User: The target is a Cupin 2 conserved barrel domain protein from the Parcubacteria group.

Target sequence: MKNLLPLVPKQIIKEIEYQSDSIISKVLLQSEKLNLTLFAMAAGQEFSPHTTTREVIVHILEGKGDFMLGDVWHKFGPGDYFYMPEKLLHAIKAKSNFKFLLYLY

Starting antibody Fv: VH: QVQLQQPGTELVNPGASLKMSCKTSGYTITDAPMHWVKQTPGQGLEWIGAINPSKGKTSYSQKFKGKATLTTDTSSSTAYMQLSSLTSEDSAVYYCARELEGSFDYWGQGTSVTVSS VL: QIVLTQSPSSLAVSVGEKVTLSCKSSQSLRSDRGPGDGLAWYQQKSGRSPKLLLHWGIIKYSGVPDRFTGSGSGTDFTLTISSVKAEDLAVYYCQQGLTDTSTFGGGTKLEIK

Modelled complex:
């Protein structure tokens, strides 16, 4: 784990902080097999509808957010997770300050 | 912590070739593509090309096809760029940079190349 | 080839002022590779290598100060510094990585009066 020290436990929520009117990203792992990226979205921030070329697992860590998956909106909160296949159209709305973790593989 | 280490300066004769290094540490070199960027004094950044070290696949700016050759040595965690047929127009600082999904999150300190008679 | 045009080419401001830097692309940078447009912004201080500020158009790379924000989409992008500090003296570049080739804008030189 080149971006992570082995045998050093961390609280993932504390690895990233919100900034007003901003979306912040922090890459925890960059590898050929897996990218692990942490996001902090200020309340009211959005990702416009888009797709990705990789499979994604999203794990909600803090706050409340709405995800459009295909053409259906779902509400998510802490502890929720879900899978997005390649090329699934999705969008994100932060309903509060909102942190989530992306596993791209 | 991720670092890209480059030699500081190179002085070379016109017509020669130069193979410069970019030694990586803090990550596995095959985990991300490596890019090379030219910067002449008083001018901006100019993209040269990239290598995906997992398959050795390269891409080049049209301007640098035939001028630059990108390789990697995974056993030594080092990326290389060879510049051929050097002229004074090749005098510049050359950076290596690690790709993060189309952007460059870590950069070497740059190699200053001077081509003189 | 995708051409990135930055404006202004240079400007000088006082500490505490707000600045807005422009990057225009010759074609849309909308990407299907990630959460935004395939555009990044870099800060380069004299004698130093560039540092990543923003990627995917408007997403701030972790560790970048609050005063830096991005906006825009498609072909028109803006980097804003809400209250300039003396340490912000640098050249700012935009870069596109939409495909397997890349290009940089010509840069904007920010000077502090």
């Amino acid at each position: 784990m080149k971006n992570l020290l082995p045998l050093v436990p961390k609280q993932i929520i504390k690895e990233i902080e919100y900034q007003s009117d901003s979306i912040i990203s922090k890459v925890l792992l960059q590898s050929e097999k897996l990218n692990l990226t942490l996001f902090a979205m200020a309340a009211g921030q959005e990702f416009s509808p888009h797709t990705t070329t990789r499979e994604v697992i999203v794990h909600i860590l803090e706050g409340k957010g709405d995800f459009m998956l295909g053409d259906v909106w779902h509400k998510f909160g802490p502890g929720d997770y879900f899978y997005m296949p390649e090329k699934l159209l999705h969008a994100i709305k932060a309903k509060s300050n909102f942190k989530f973790l992306l596993y791209l593989y | 912590q991720v670092q890209l280490q480059q030699p500081g300066t190179e002085l070379v004769n016109p017509g020669a070739s130069l193979k410069m290094s970019c030694k990586t540490s803090g990550y596995t070199i095959t985990d991300a593509p490596m890019h090379w960027v030219k910067q002449t004094p008083g001018q901006g950044l100019e993209w040269i090309g990239a290598i995906n070290p997992s398959k050795g696949k390269t891409s080049y700016s049209q301007k640098f096809k035939g001028k630059a050759t990108l390789t990697t040595d995974t056993s030594s965690s080092t990326a290389y760029m060879q510049l051929s047929s050097l002229t004074s127009e090749d005098s510049a600082v050359y950076y290596c940079a690690r790709e993060l999904e189309g952007s460059f999150d870590y950069w070497g300190q740059g190699t200053s190349v001077t081509v003189s008679s | 080839q995708i051409v990135l045009t930055q404006s202004p080419s240079s400007l000088a401001v006082s500490v505490g002022e707000k600045v807005t830097l422009s990057c225009k692309s010759s074609q849309s940078l909308r990407s299907d590779r990630g959460p935004g447009d395939g555009l990044a912004w870099y800060q380069q201080k004299s004698g130093r290598s560039p540092k990543l500020l923003l990627h995917w158009g408007i997403i701030k790379y972790s560790g970048v100060p609050d005063r830096f924000t991005g906006s825009g989409s498609g072909t028109d992008f803006t980097l804003t510094i809400s209250s300039v500090k003396a340490e912000d003296l640098a050249v700012y570049y935009c870069q596109q990585g939409l495909t397997d080739t890349s290009t940089f804008g010509g840069g904007t030189k920010l000077e502090i009066k």

Expert: Every structure and outcome here comes from prediction, and no affinity is measured.

User: Numbering runs sequentially along each chain, with H: and L: marking the antibody's heavy and light chains and target residues left unprefixed. The first step combines H:T28S, H:L100M and L:I58W. H:L100, in CDR-H3, rests on V27, while the others make no steady contact. How does predicted affinity compare with the starting design?

Expert: It falls far short. The model no longer places the antibody reliably, so there are no new contacts to read and no single edit to blame.

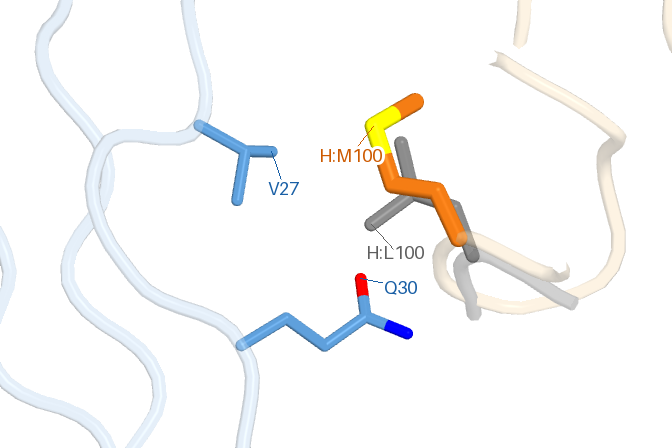
H:L100M near V27 and Q30, with the old side chain gray, the new one orange and target residues blue. The close-ups each come from a single predicted structure, whose polar contacts are dashed; the text counts only contacts that most of the models share.

User: H:T30 in CDR-H1 grazes E32. Is the interaction likely to be reinforced by H:T30D?

Expert: No, it is likely left as is. The aspartate also only grazes E32, and L:D32 gains a backbone hydrogen bond to T51. Position H:30 seems too peripheral for the charge to matter, and the edit is dropped.

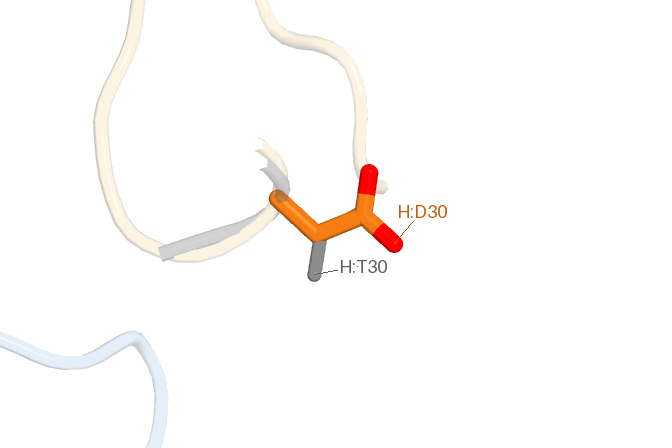
H:T30D, with no target residue close enough to draw.

User: H:D31 lies against S31. In CDR-L1, L:P35 meets F47 and H50, and in CDR-L2, L:I59 contacts I23, F39 and F47. With H:D31L, L:P35Y and L:I59G, does predicted binding drop?

Expert: Yes, steeply, and no dependable complex emerges. Glycine removes a side chain from a hydrophobic patch, and tyrosine might crowd it, but the three effects cannot be separated.

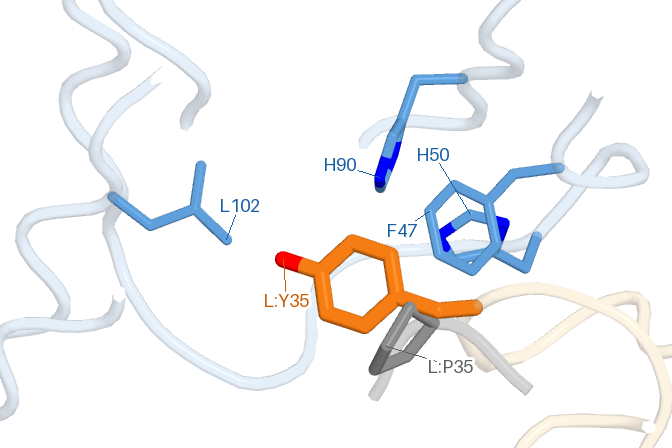
L:P35Y beside F47, H50, H90 and L102.

User: How does H:D31E alone, at that S31 contact, compare with the best design so far?

Expert: It is predicted to fall short. Glutamate keeps the charge and still lies against S31, so the contacts do not explain the loss. The shorter aspartate may simply fit better.

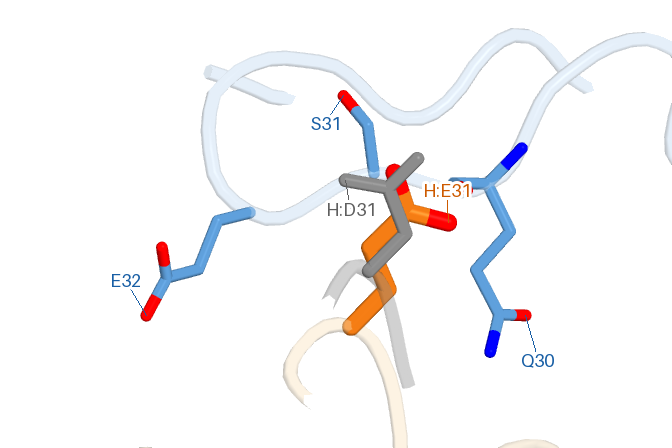
H:D31E with Q30, S31 and E32.

User: H:Y27 has no steady contact, H:R98 brushes Q30, and L:D32 forms a backbone hydrogen bond with T53. Are H:Y27P, H:R98Y and L:D32N likely to reinforce the interaction?

Expert: No, they likely undermine it. The proline skims K2 and N3, the tyrosine finds no partner, and the asparagine's backbone bonds to T51 instead. H:L100 gains contact with Q30. Proline or the lost arginine could disturb the heavy-chain loops, though neither is isolated.

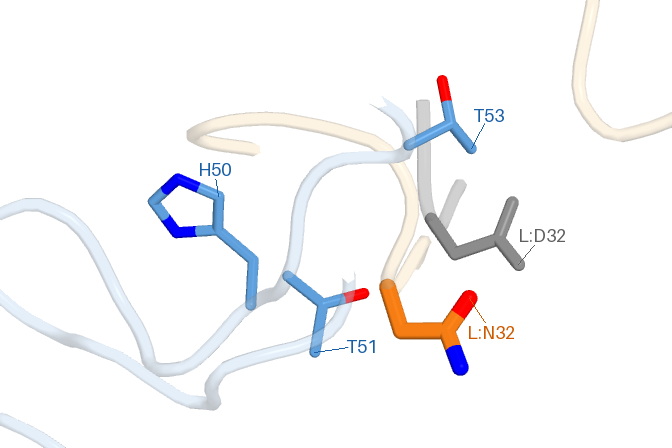
L:D32N near H50, T51 and T53.

User: H:A32 in CDR-H1 sits lightly against Q30. Judge H:A32N: does modelled binding drop?

Expert: Yes, it drops. Asparagine only brushes M1 and Q30. Meanwhile L:G34 gains a backbone hydrogen bond to H50, and L:P35 loses its packing there. The larger polar group may shift the fit without earning a bond of its own.

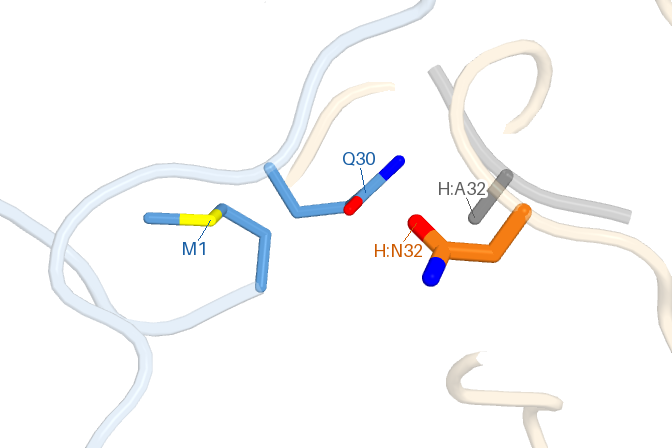
H:A32N near M1 and Q30.

User: L:Y61 in CDR-L2 just reaches S25. How does L:Y61L compare in predicted affinity?

Expert: It outperforms the starting design and becomes the best design so far. Leucine lightly touches I24 and S25, and L:D32 gains a backbone hydrogen bond to T51. Yet H:E101 loses its bond to N35, and H:D31 nears the like-charged E32, so the contacts offer no clear explanation. Perhaps the smaller side chain lets the loop settle against the target's strand.

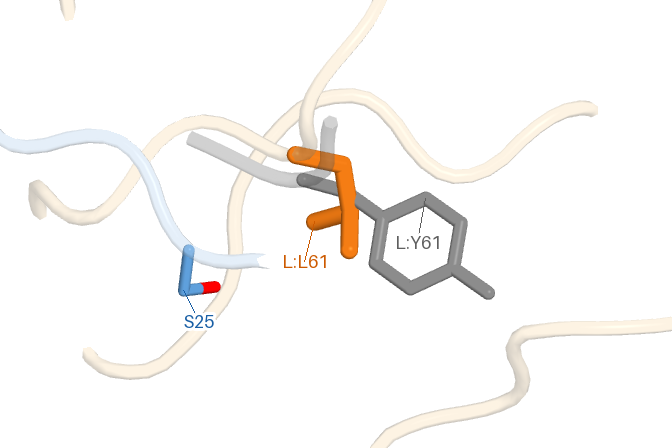
L:Y61L beside S25.

User: Building on L:Y61L, the next edits are H:Y27F, L:R30K and L:I59A. H:Y27 has no steady partner, L:R30 skims S48 and P49, and L:I59 fills the I23, F39 and F47 patch. Is reinforcement likely?

Expert: No, the interaction is likely unchanged, so none is kept. Phenylalanine makes no steady contact, and alanine only grazes the patch. Lysine hydrogen-bonds to S48 and the backbones of P49 and T51, while H:E101 gains a salt bridge with R54. These polar gains may offset the lost packing.

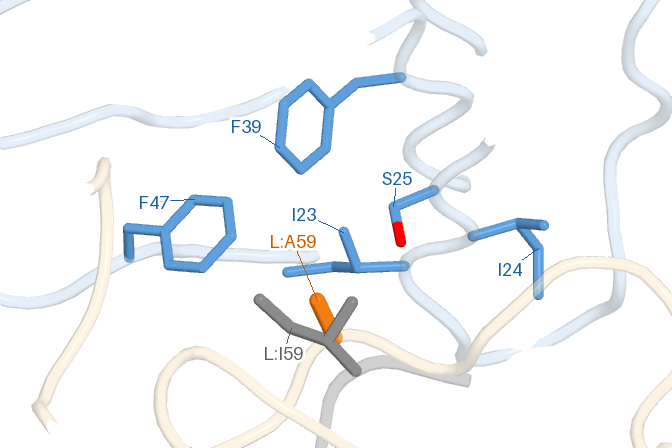
L:I59A facing I23, I24, S25, F39 and F47.

User: The framework residue L:H55 hydrogen-bonds to S25. Does predicted binding drop with L:H55Q?

Expert: No, it holds steady. Glutamine makes no lasting contact, and a backbone bond to Q30 passes from H:E99 to H:D31. The histidine's bond appears dispensable, but with nothing gained, L:H55 stays.

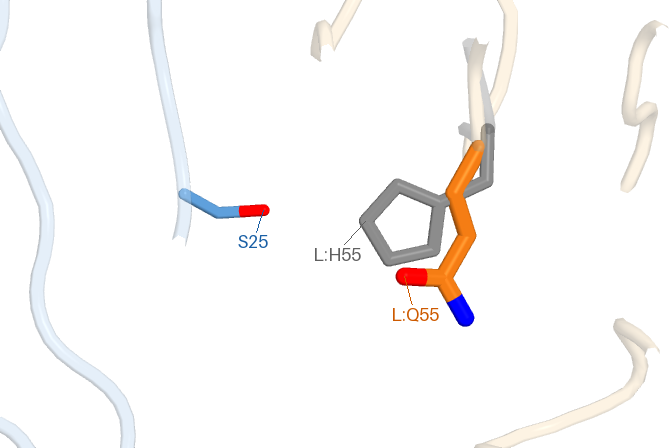
L:H55Q beside S25.

User: H:Y27 lacks a steady contact, H:S54 in CDR-H2 now only brushes E32, and H:D105 brushes Q30. How do H:Y27D, H:S54M and H:D105E compare with the best design so far?

Expert: They match it closely in predicted affinity and are set aside. The aspartate grazes M1, methionine lies against E32, and glutamate forms a salt bridge with K2. H:D31 loses its bond to the E32 backbone. An exposed salt bridge often adds little, because water competes for both charges.

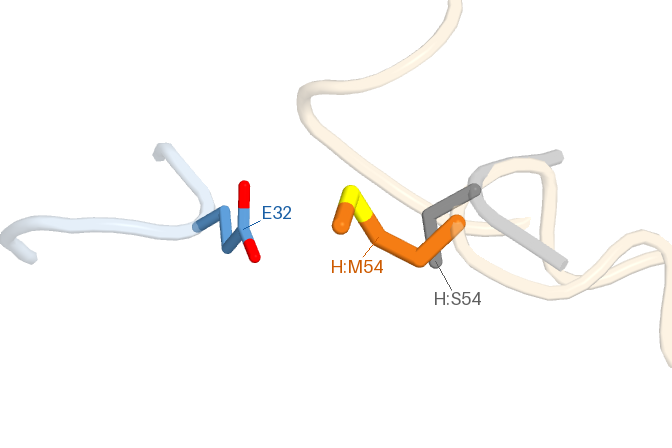
H:S54M next to E32.

User: H:S54 brushes E32, H:L100 rests on V27, and L:R33 lies against T53. Are H:S54T, H:L100Y and L:R33H likely to reinforce the interaction?

Expert: No, they likely weaken it. Threonine hydrogen-bonds to E32 and tyrosine still meets V27, but histidine only skims T51 and T53. Looser packing there or extra bulk at H:100 could be responsible.

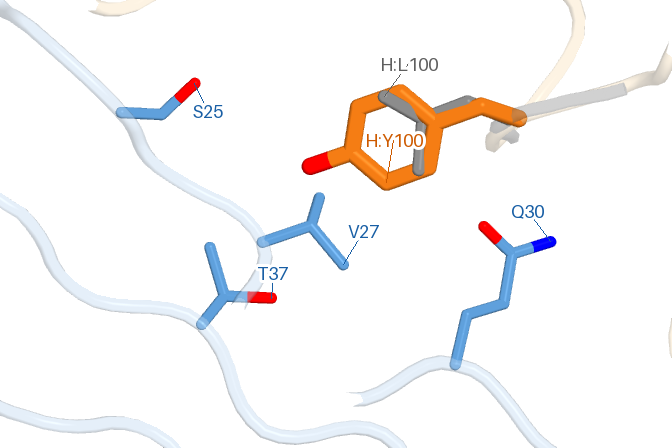
H:L100Y among S25, V27, Q30 and T37.

User: Judge H:L100R alone, at the same V27 contact: does predicted binding drop?

Expert: Yes, it drops, even though arginine reaches both V27 and Q30, and L:K60 gains a hydrogen bond to S22. A compact hydrophobic side chain probably suits the valine better than a long charged one. The losses in the combinations containing methionine or tyrosine are consistent with that.

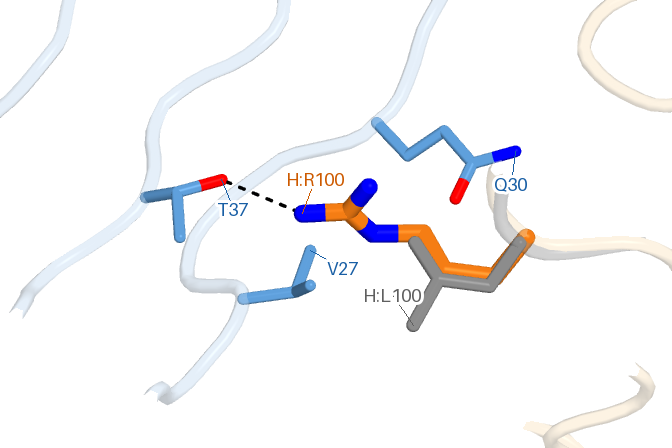
H:L100R with V27, Q30 and T37.

User: In CDR-H3, H:E99 bonds through its backbone to Q30 and H:E101 grazes N35, while L:R30 skims S48 and P49. How do H:E99N, H:E101F and L:R30K compare in predicted affinity?

Expert: They come out level with the best design so far, which stands. Phenylalanine settles against N35 and L104, asparagine and lysine have no steady partners, and H:D31 takes over the bond to Q30. Position H:101 apparently does not need its charge, and the lysine's earlier bonds do not recur.

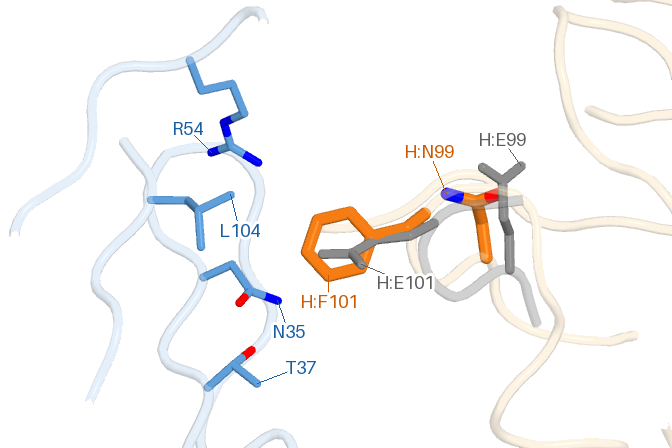
H:E101F and H:E99N near N35, T37, R54 and L104.

User: H:Y27 has no steady partner, L:D32 bonds through its backbone to T51, and L:P35 meets F47 and H50. Is reinforcement likely with H:Y27M, L:D32Y and L:P35L?

Expert: No, binding is expected to stay about the same, and the edits are dropped. Methionine finds no partner, while the tyrosine's backbone bonds to T51, T52 and T53. Leucine reaches F39, F47, I92, F100 and L102, and its backbone bonds to H50. The pocket seems to accept leucine, but the loss of the H:D31 bond to E32 and the H:E99 bond to Q30 may cancel any benefit.

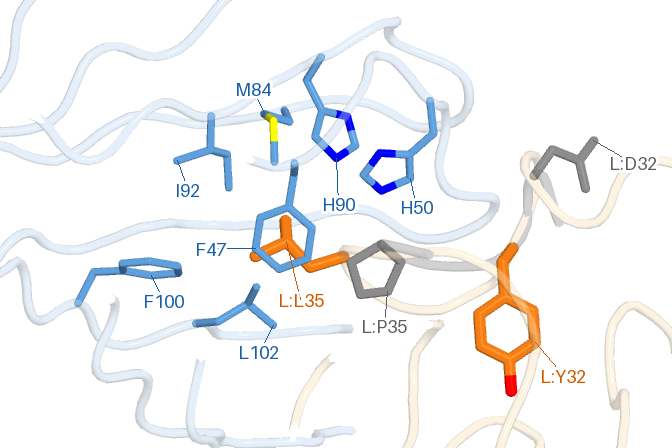
L:P35L and L:D32Y with F47, H50, M84, H90, I92, F100 and L102.

User: In CDR-H1, H:G26 brushes N3 and H:T28 has no steady contact, while H:E101 grazes N35. With H:G26Y, H:T28L and H:E101Q, does predicted binding drop?

Expert: No, it climbs, and all three join L:Y61L in the best design so far. Tyrosine lies against L5, leucine against L4, and glutamine grazes N35 and L104. H:D31 takes over the Q30 backbone bond and H:S54 meets E32, though L:D32 loses its bond to T51. Covering the target's N-terminal leucines plausibly helps, but this step cannot assign credit to one edit.

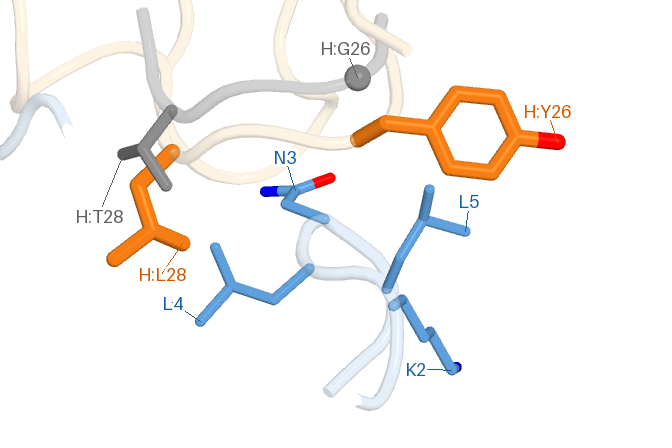
H:G26Y and H:T28L alongside K2, N3, L4 and L5.

User: H:D31 now lies against S31, bonds to the E32 backbone, and uses its own backbone to bond to Q30. How does H:D31K compare?

Expert: Its predicted affinity falls short. Lysine keeps only the S31 contact, and H:S54 loses its packing against E32. Opposite charge near E32 is evidently not enough. Since glutamate also fares worse, the site probably favors a short hydrogen-bond acceptor.

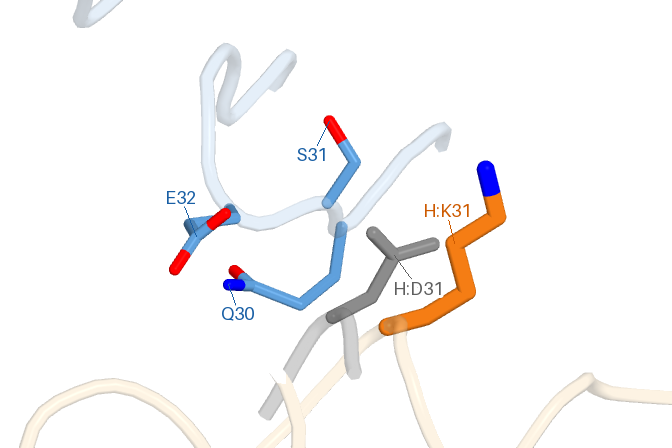
H:D31K with Q30, S31 and E32.

User: H:Y26 rests on L5. Is the interaction likely to be reinforced by the reversion H:Y26G?

Expert: No, it is likely left as is. Glycine gives up L5 and only brushes L4. The tyrosine stays but appears unnecessary, which suggests the earlier gain owes more to H:T28L, H:E101Q or both.

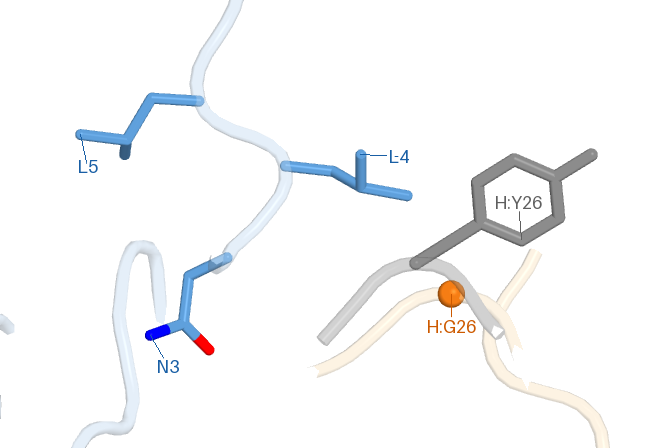
H:Y26G near N3, L4 and L5.

User: H:L28 lies against L4. Judge H:L28I: does predicted binding drop?

Expert: No, it holds steady, and leucine is retained. Isoleucine leans on K2 instead, so this end of the target seems to accommodate either hydrophobic shape.

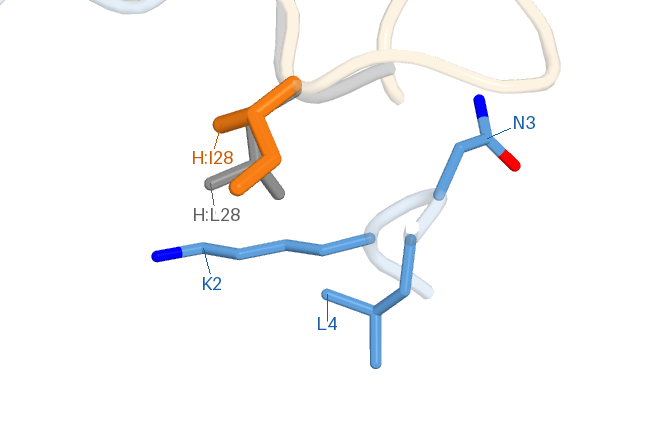
H:L28I beside K2, N3 and L4.

User: Which design is best overall, and what does this target want from a binder?

Expert: The best carries L:Y61L, H:G26Y, H:T28L and H:E101Q. It has a confidently modelled interface and is predicted to bind far better than the start.

Final sequence: VH: QVQLQQPGTELVNPGASLKMSCKTSYYLITDAPMHWVKQTPGQGLEWIGAINPSKGKTSYSQKFKGKATLTTDTSSSTAYMQLSSLTSEDSAVYYCARELQGSFDYWGQGTSVTVSS VL: QIVLTQSPSSLAVSVGEKVTLSCKSSQSLRSDRGPGDGLAWYQQKSGRSPKLLLHWGIIKLSGVPDRFTGSGSGTDFTLTISSVKAEDLAVYYCQQGLTDTSTFGGGTKLEIK

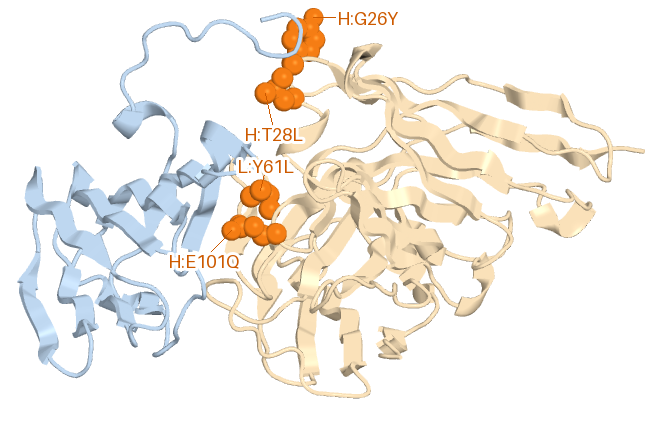
The final complex, with the target pale blue, the antibody pale orange and side chains changed from the start as orange spheres.

In the model, the light chain runs along the target's I23 to K26 strand. L:K60 and L:S62 pair with its backbone, while L:K60, L:V64 and L:D66 hold Q19, although none of these positions is varied here. L:I59 and L:P35 supply hydrophobic contact around F47, with alanine and leucine, respectively, tolerated in combinations. The predictions favor leucine over tyrosine at L:61.

On the heavy chain, they favor a short aspartate at H:31 against Q30 to E32, leucine at H:100 on V27, and a small alanine at H:32. Leucine or isoleucine at H:28, together with neutral glutamine at H:101, also does well, whereas the H:Y26 ring and the L:H55 hydrogen bond look optional.

The predictions argue against glutamate or lysine at H:31, asparagine at H:32 and arginine at H:100. They also caution against choosing an edit just because it adds contacts, since new salt bridges and deeper packing often leave predicted binding unchanged.